# Binding the central strand and flanking helices of YraA

A lone cysteine sits just past the end of a β-strand in YraA, a putative cysteine protease from Alphaproteobacteria. That strand and the helices around it formed the site for an 80-residue minibinder.

Target sequence (possibly a single domain): MNPDALRMETKAVAFAKAFFDAGKPVAAICHGPWTIIETGAARGRQIASWPSLKTDLRNAGAEWMDQEVVVDGNLVSSRKPDDIPAFNRAMIDLFGQARRQTRRTA

Starting binder: QDFYFDFEPLPGDDDDDEETFRLIFAFDDPKNPIFFIIAYGKFKEKDYVKENFKELLKELSEKFPDFSKEAIEKFLKLLQ

Computed backbone of the complex, before any changes:
């Protein structure tokens, strides 16, 4: 991995960790869940990813799911580019539902 | 404003030599939808990925008119 990719990965990990710490929406697809592993937030979660990350996710304490989209609380994850339409729908639904539910309960 | 944009062709990381790309987009605004997206894909799939995320942005702006126009514009530029 070149140095610019490593620097951008460090920024992505810090941003993702801040989102998980605050319970904010996170969406990751294909190899993207590697960033979630680096935050430590994969533990106890159900996560989809490119299959090559299955063992890494399990070692990080996650349950790897072979599904086109997995929604686990604030986390939406998918396996591959073909899954992007389902990934997009899940992100939009989660965001809209979280906003409506927050307003209703408040 | 906390945006992170990265669209970078990377060396292949599967069983082939085909270049991959990485898309990172993050937005954190107290008044708007907040999400973090990270995607990897093969270079030949680049146009498919770009078109689908453009459709996401269209739907976000339609369903959430108060979603940050600046974030939409920056994400669209990344997808050009």
């Amino acid at each position: 991995m070149n140095p610019d990719a490593l620097r951008m990965e460090t920024k992505a990990v810090a941003f993702a960790k801040a989102f998980f710490d605050a319970g904010k929406p996170v969406a990751a697809i294909c190899h993207g869940p590697w960033t979630i592993i680096e935050t430590g937030a994969a533990r106890g979660r159900q996560i989809a990813s490119w299959p090559s990350l299955k063992t890494d996710l399990r070692n990080a304490g996650a349950e790897w799911m072979d599904q086109e989209v997995v929604v686990d609380g604030n986390l939406v994850s998918s396996r591959k580019p073909d899954d992007i339409p389902a990934f997009n729908r899940a992100m939009i639904d989660l965001f809209g539902q979280a906003r409506r539910q927050t307003r209703r309960t408040a | 404003q906390d945006f992170y944009f990265d669209f970078e062709p990377l060396p292949g990381d599967d069983d082939d030599d085909e270049e991959t790309f990485r898309l990172i987009f993050a937005f954190d605004d107290p008044k708007n939808p907040i999400f973090f997206i990270i995607a990897y894909g093969k270079f030949k799939e680049k146009d498919y990925v770009k078109e689908n995320f453009k459709e996401l942005l269209k739907e976000l702006s339609e369903k959430f008119p108060d979603f940050s126009k600046e974030a939409i514009e920056k994400f669209l530029k990344l997808l050009q």

All structures and binding effects here were computed, with nothing measured in the lab. Each design was compared with the working design, the best up to that point and initially the starting binder. Substitutions always refer to the binder.

## The binder's helix and terminal loops

The design with Y48W and L56V was predicted to bind worse. W48 lost the tyrosine's contact with target P81, as did binder E45 and V49. V56 still reached target N88, M91 and I92, though valine offers less nonpolar surface than leucine. Either change could have been responsible.

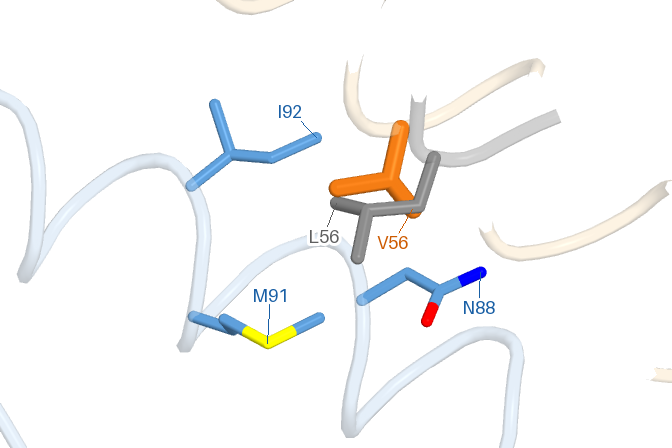
L56V beside target N88, M91 and I92, with the old side chain gray, the new one orange and target residues blue. Only one of the repeated predictions is pictured each time, with dashes for its possible hydrogen bonds; the discussion ignores those that don't recur across predictions.

Y4F, F5Y and F64W left predicted binding about the same. F4 settled against target M8 and A12, while Y5 made no lasting contact. W64 added target I92 to the F95, G96 and R99 already touched, so the site accommodated a larger ring without net gain.

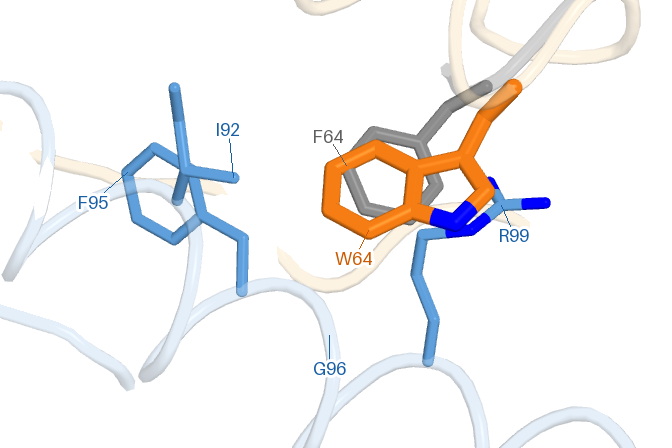
F64W with target I92, F95, G96 and R99.

Combining A39L, F53R and F64L was predicted to destabilize the complex severely. No reliable pose emerged. Binder F53 had rested on target I84 and F87, a poor setting for arginine's charge, although the other substitutions may have contributed.

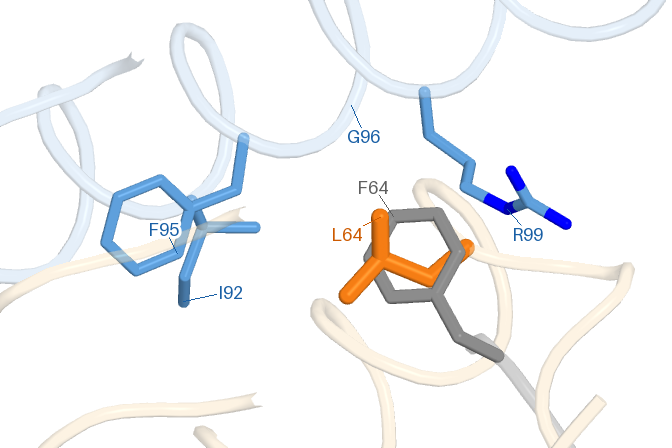
F64L with target I92, F95, G96 and R99.

## The binder's sheet and neighboring positions

With A26G and I34G, predicted binding was essentially unchanged. A26 had lain against target F15 and I34 against target F19, and the glycines only grazed those rings. Neither side chain seemed essential in this pose.

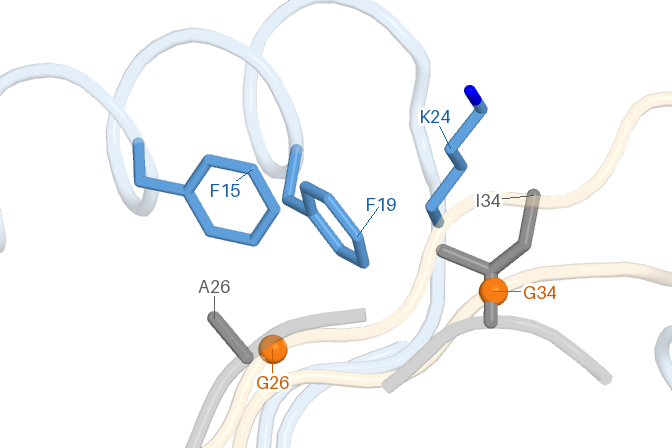
I34G and A26G near target F15, F19 and K24.

Pairing I34G with I38V also made little predicted difference. G34 again gave up most contact with target F19. V38 lost target T35 but kept A28, G32 and the backbone hydrogen bonds to A27 and I29. Valine suits β-strands, which probably helped preserve the pairing.

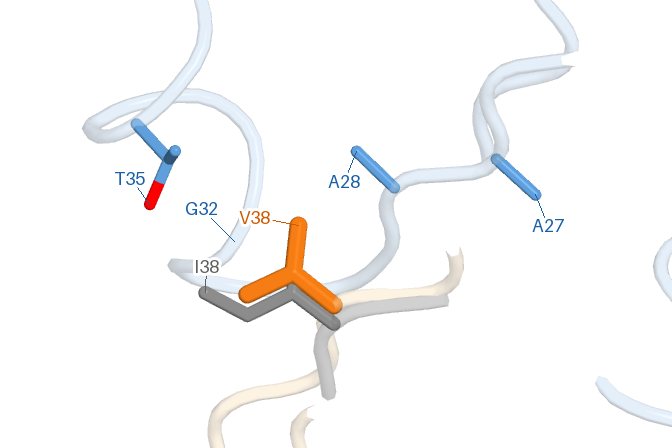
I38V with target A27, A28, G32 and T35.

Predicted binding was far weaker with E8D, P33G and L56I. The complex could not be modelled with confidence. Of the replaced residues, only L56 had made substantial target contact. Isoleucine is less favorable in a helix and glycine loosens a loop, but neither effect was isolated.

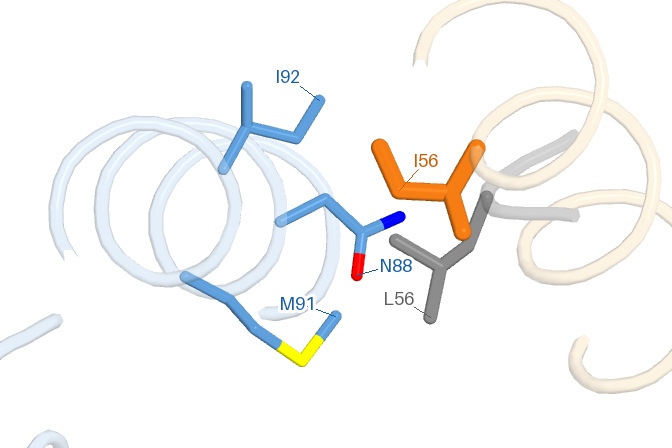
L56I with target N88, M91 and I92.

## Charges and aromatics around the rim

E8Q and D66R were predicted to diminish binding. Position 8 stayed peripheral, whereas R66 lost the aspartate's salt bridge to target R99. Replacing attraction with like charges was the likelier cause.

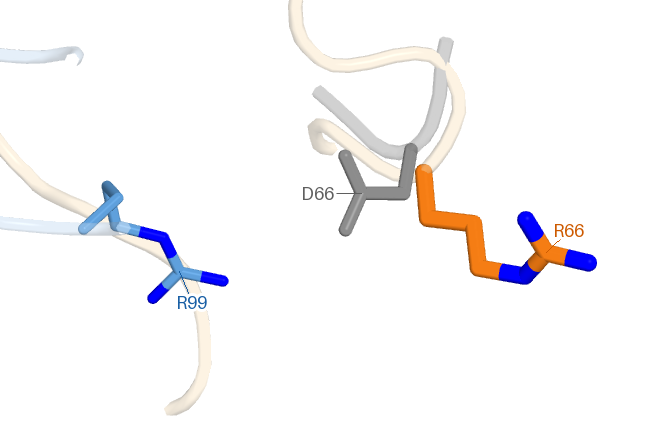
D66R near target R99.

The Y48V and E59R design was predicted to bind about as well as the working design. V48 let go of target P81, suggesting that this contact alone did not explain the earlier Y48W result. R59 still lay against target I92, as either long side chain can through its nonpolar stem.

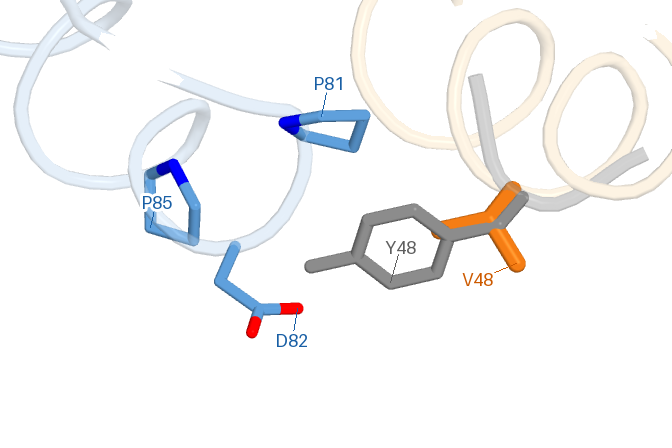
Y48V near target P81, D82 and P85.

For Y40L with N52Y, predicted binding was weaker. L40 kept target H31 but lost G32. Y52 added target P85 while retaining I84 and the backbone hydrogen bond to N88. Binder E45 and Y48 both left target P81, so the losses may have outweighed the added ring.

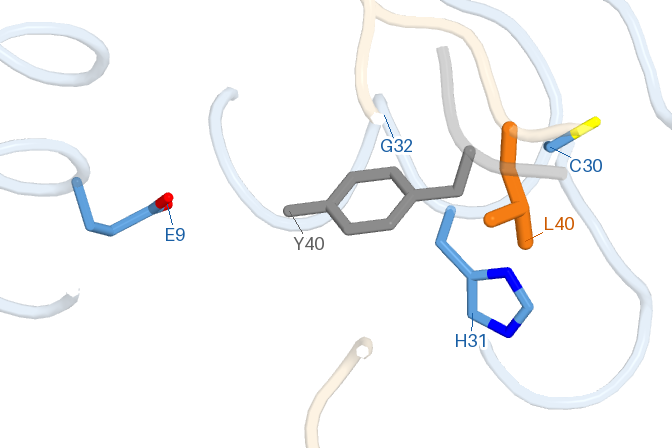
Y40L with target E9, C30, H31 and G32.

## The target's last helix and central strand

G12M and L56F were predicted to boost binding, and this became the working design. Position 12 had no persistent target contact before or after. F56 kept target N88, M91 and I92 and also reached F95, making the larger hydrophobic ring the more plausible contributor.

The binder's sheet also rearranged. Its P33 met target F19, K24 and P25, and its F36 left A12, A16 and F19. Binder F35 took over those contacts and the backbone pairing, consistent with the strand sliding by one residue.

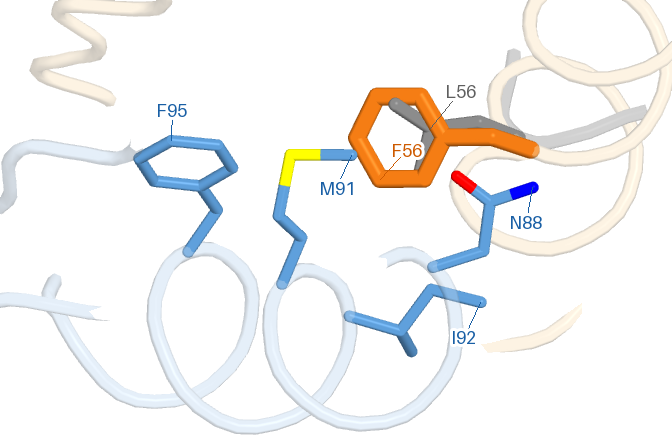
L56F with target N88, M91, I92 and F95.

D14N, N32E and F56D together were predicted to bind far worse. No dependable pose remained. Positions 14 and 32 had made little or no target contact, so the main suspect was a carboxylate facing the target's nonpolar M91, I92 and F95.

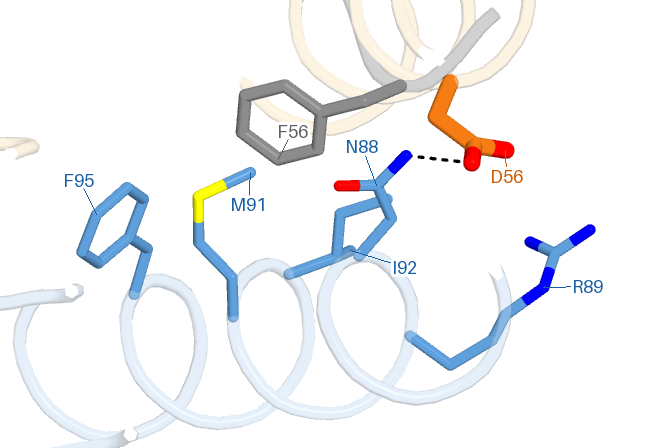
F56D with target N88, R89, M91, I92 and F95.

Y4W, N32S and F35V were predicted to destabilize the complex. W4 moved onto target K11, A12 and F15, and S32 remained marginal. V35 kept target F19 and V26 but lost A12, F15, A16 and the backbone bond to P25. Valine was probably too small to fill the space between the target's helix and strand.

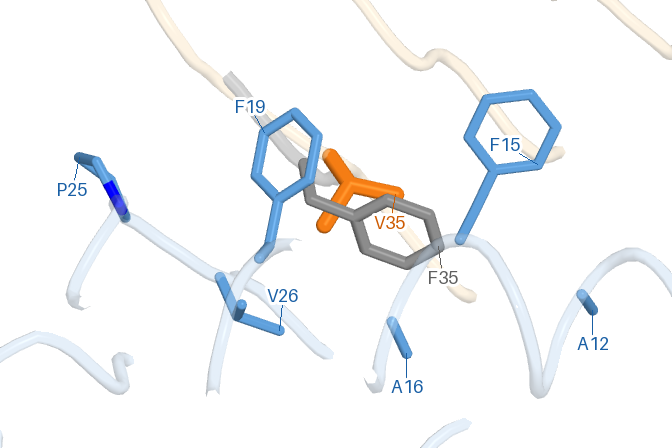
F35V with target A12, F15, A16, F19, P25 and V26.

The design carrying E8Y, R22L and F67M was predicted to bind worse. Y8 gained target M8 and M67 retained target F95, but L22 could not form the arginine's salt bridge with target E9. That loss may have mattered, along with binder P33 leaving target F19 and P25.

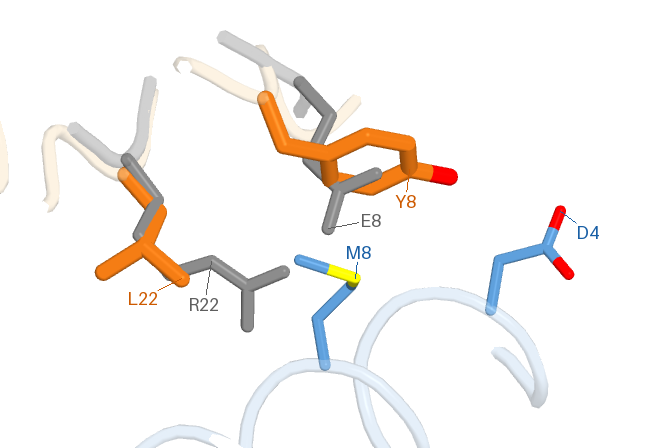
E8Y and R22L near target D4 and M8, with the old binder laid onto the new pose.

Y40F with F56V gave much weaker predicted binding. F40 still touched target H31, while V56 fell short of target F95. Binder V49 and F53 also lost target I84, and binder N52 lost its hydrogen bond to N88. Shrinking position 56 plausibly loosened the whole helix.

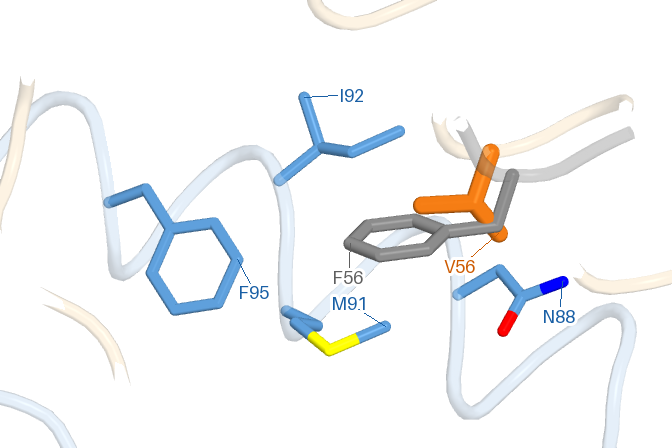
F56V with target N88, M91, I92 and F95.

Predicted binding was stronger with F3H, N52R and F64Y, which were all carried into the working design. H3 gained target F15, and R52 kept the asparagine's contacts with target I84 and N88. Where F64 had touched only target G96, Y64 also lay against I92 and Q97 and hydrogen-bonded to D93 and Q97. Tyrosine's hydroxyl suits this partly polar edge, though its share of the gain was not separated.

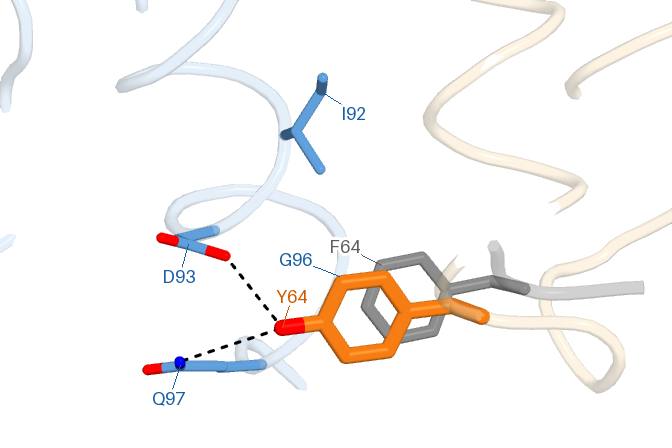
F64Y with target I92, D93, G96 and Q97.

## The binder's loops and pairing strand

N32G, K42P and L57F were predicted to diminish binding. None of these positions held the target firmly before or after, so their own contacts did not explain the result. The pose shifted, with binder I34 replacing P33 against target F19 and K24.

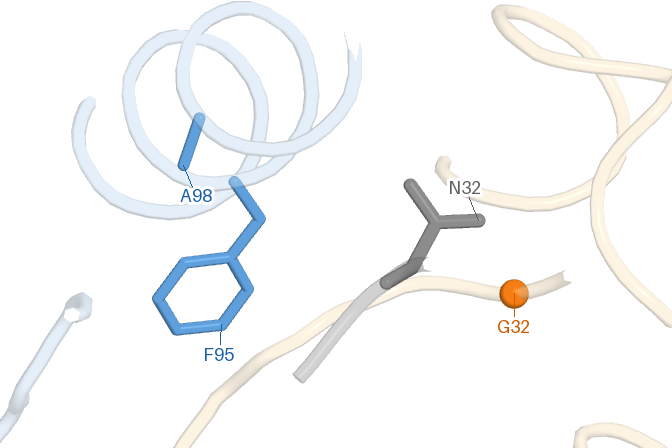
N32G near target F95 and A98.

With E19G, A26G and D28L, the binder was predicted to bind worse. L28 touched target F15 and F19 but forfeited the salt bridge to K24, and the pose moved. A26G had been tolerated earlier, in a different pose. That pointed tentatively to the lost charge, or to glycines at both 19 and 26 weakening the binder's strand.

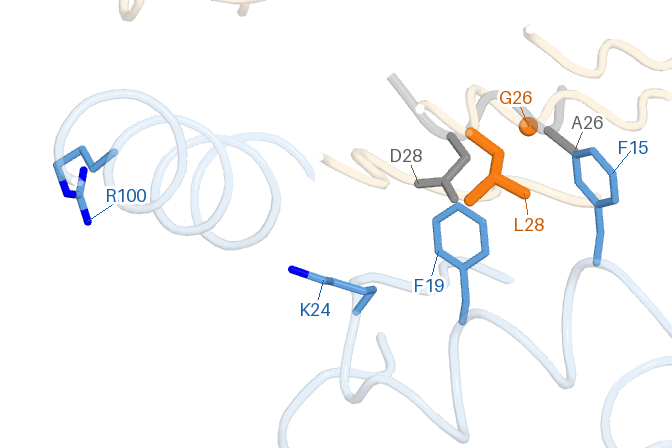
D28L and A26G with target F15, F19, K24 and R100.

F36M and I37T were predicted to destabilize the complex. M36 lost target F87 and M91. T37 lost target A28, G32 and T35 and the backbone bonds to A27 and I29. Both merely brushed A27, suggesting that the pairing depended on hydrophobic side chains holding the strand in place.

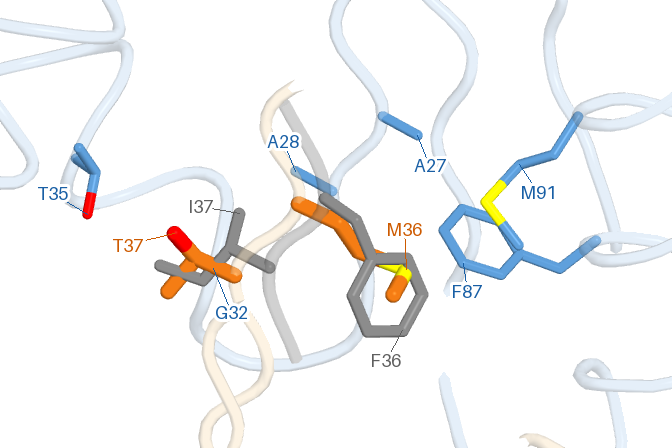
F36M and I37T with target A27, A28, G32, T35, F87 and M91.

## What this surface asks of a binder

The best design overall carried F3H, G12M, N52R, L56F and F64Y. It was predicted to bind far better than the start, with a confidently modelled interface.

Final binder: QDHYFDFEPLPMDDDDDEETFRLIFAFDDPKNPIFFIIAYGKFKEKDYVKERFKEFLKELSEKYPDFSKEAIEKFLKLLQ

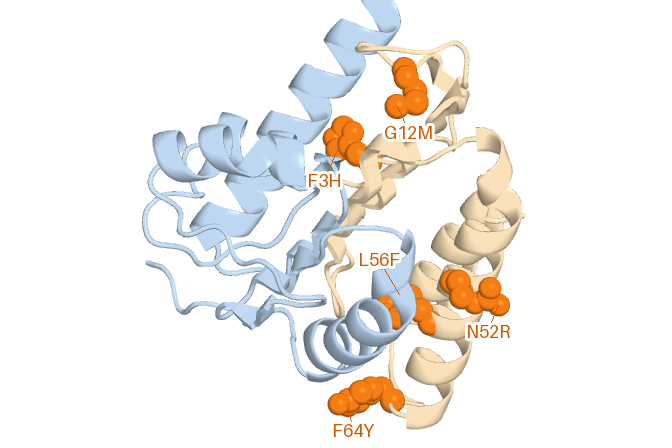
The final complex, with the target pale blue, the binder pale orange and side chains that differ from the start as orange spheres.

Because substitutions came in groups, the preferences at single positions are inferences. The predictions favored a binder strand paired with target P25, A27, I29 and H31 and anchored by hydrophobic side chains. Binder F35 supplied a ring against target F15 and F19, F36 covered target F87 and M91, and I37 fitted against target A28, G32 and T35.

Along the target's last helix, they favored aromatics: binder F53 against I84 and F87, F56 reaching across M91 and I92 to F95, and Y64 hydrogen-bonding to D93 and Q97. At the rim, they favored keeping complementary charges, such as binder D28 opposite target K24.

The changes to avoid, according to these predictions, were charges at binder positions 53 and 56, β-branched residues at 56, smaller or more polar side chains at 35 to 37, and broken salt bridges.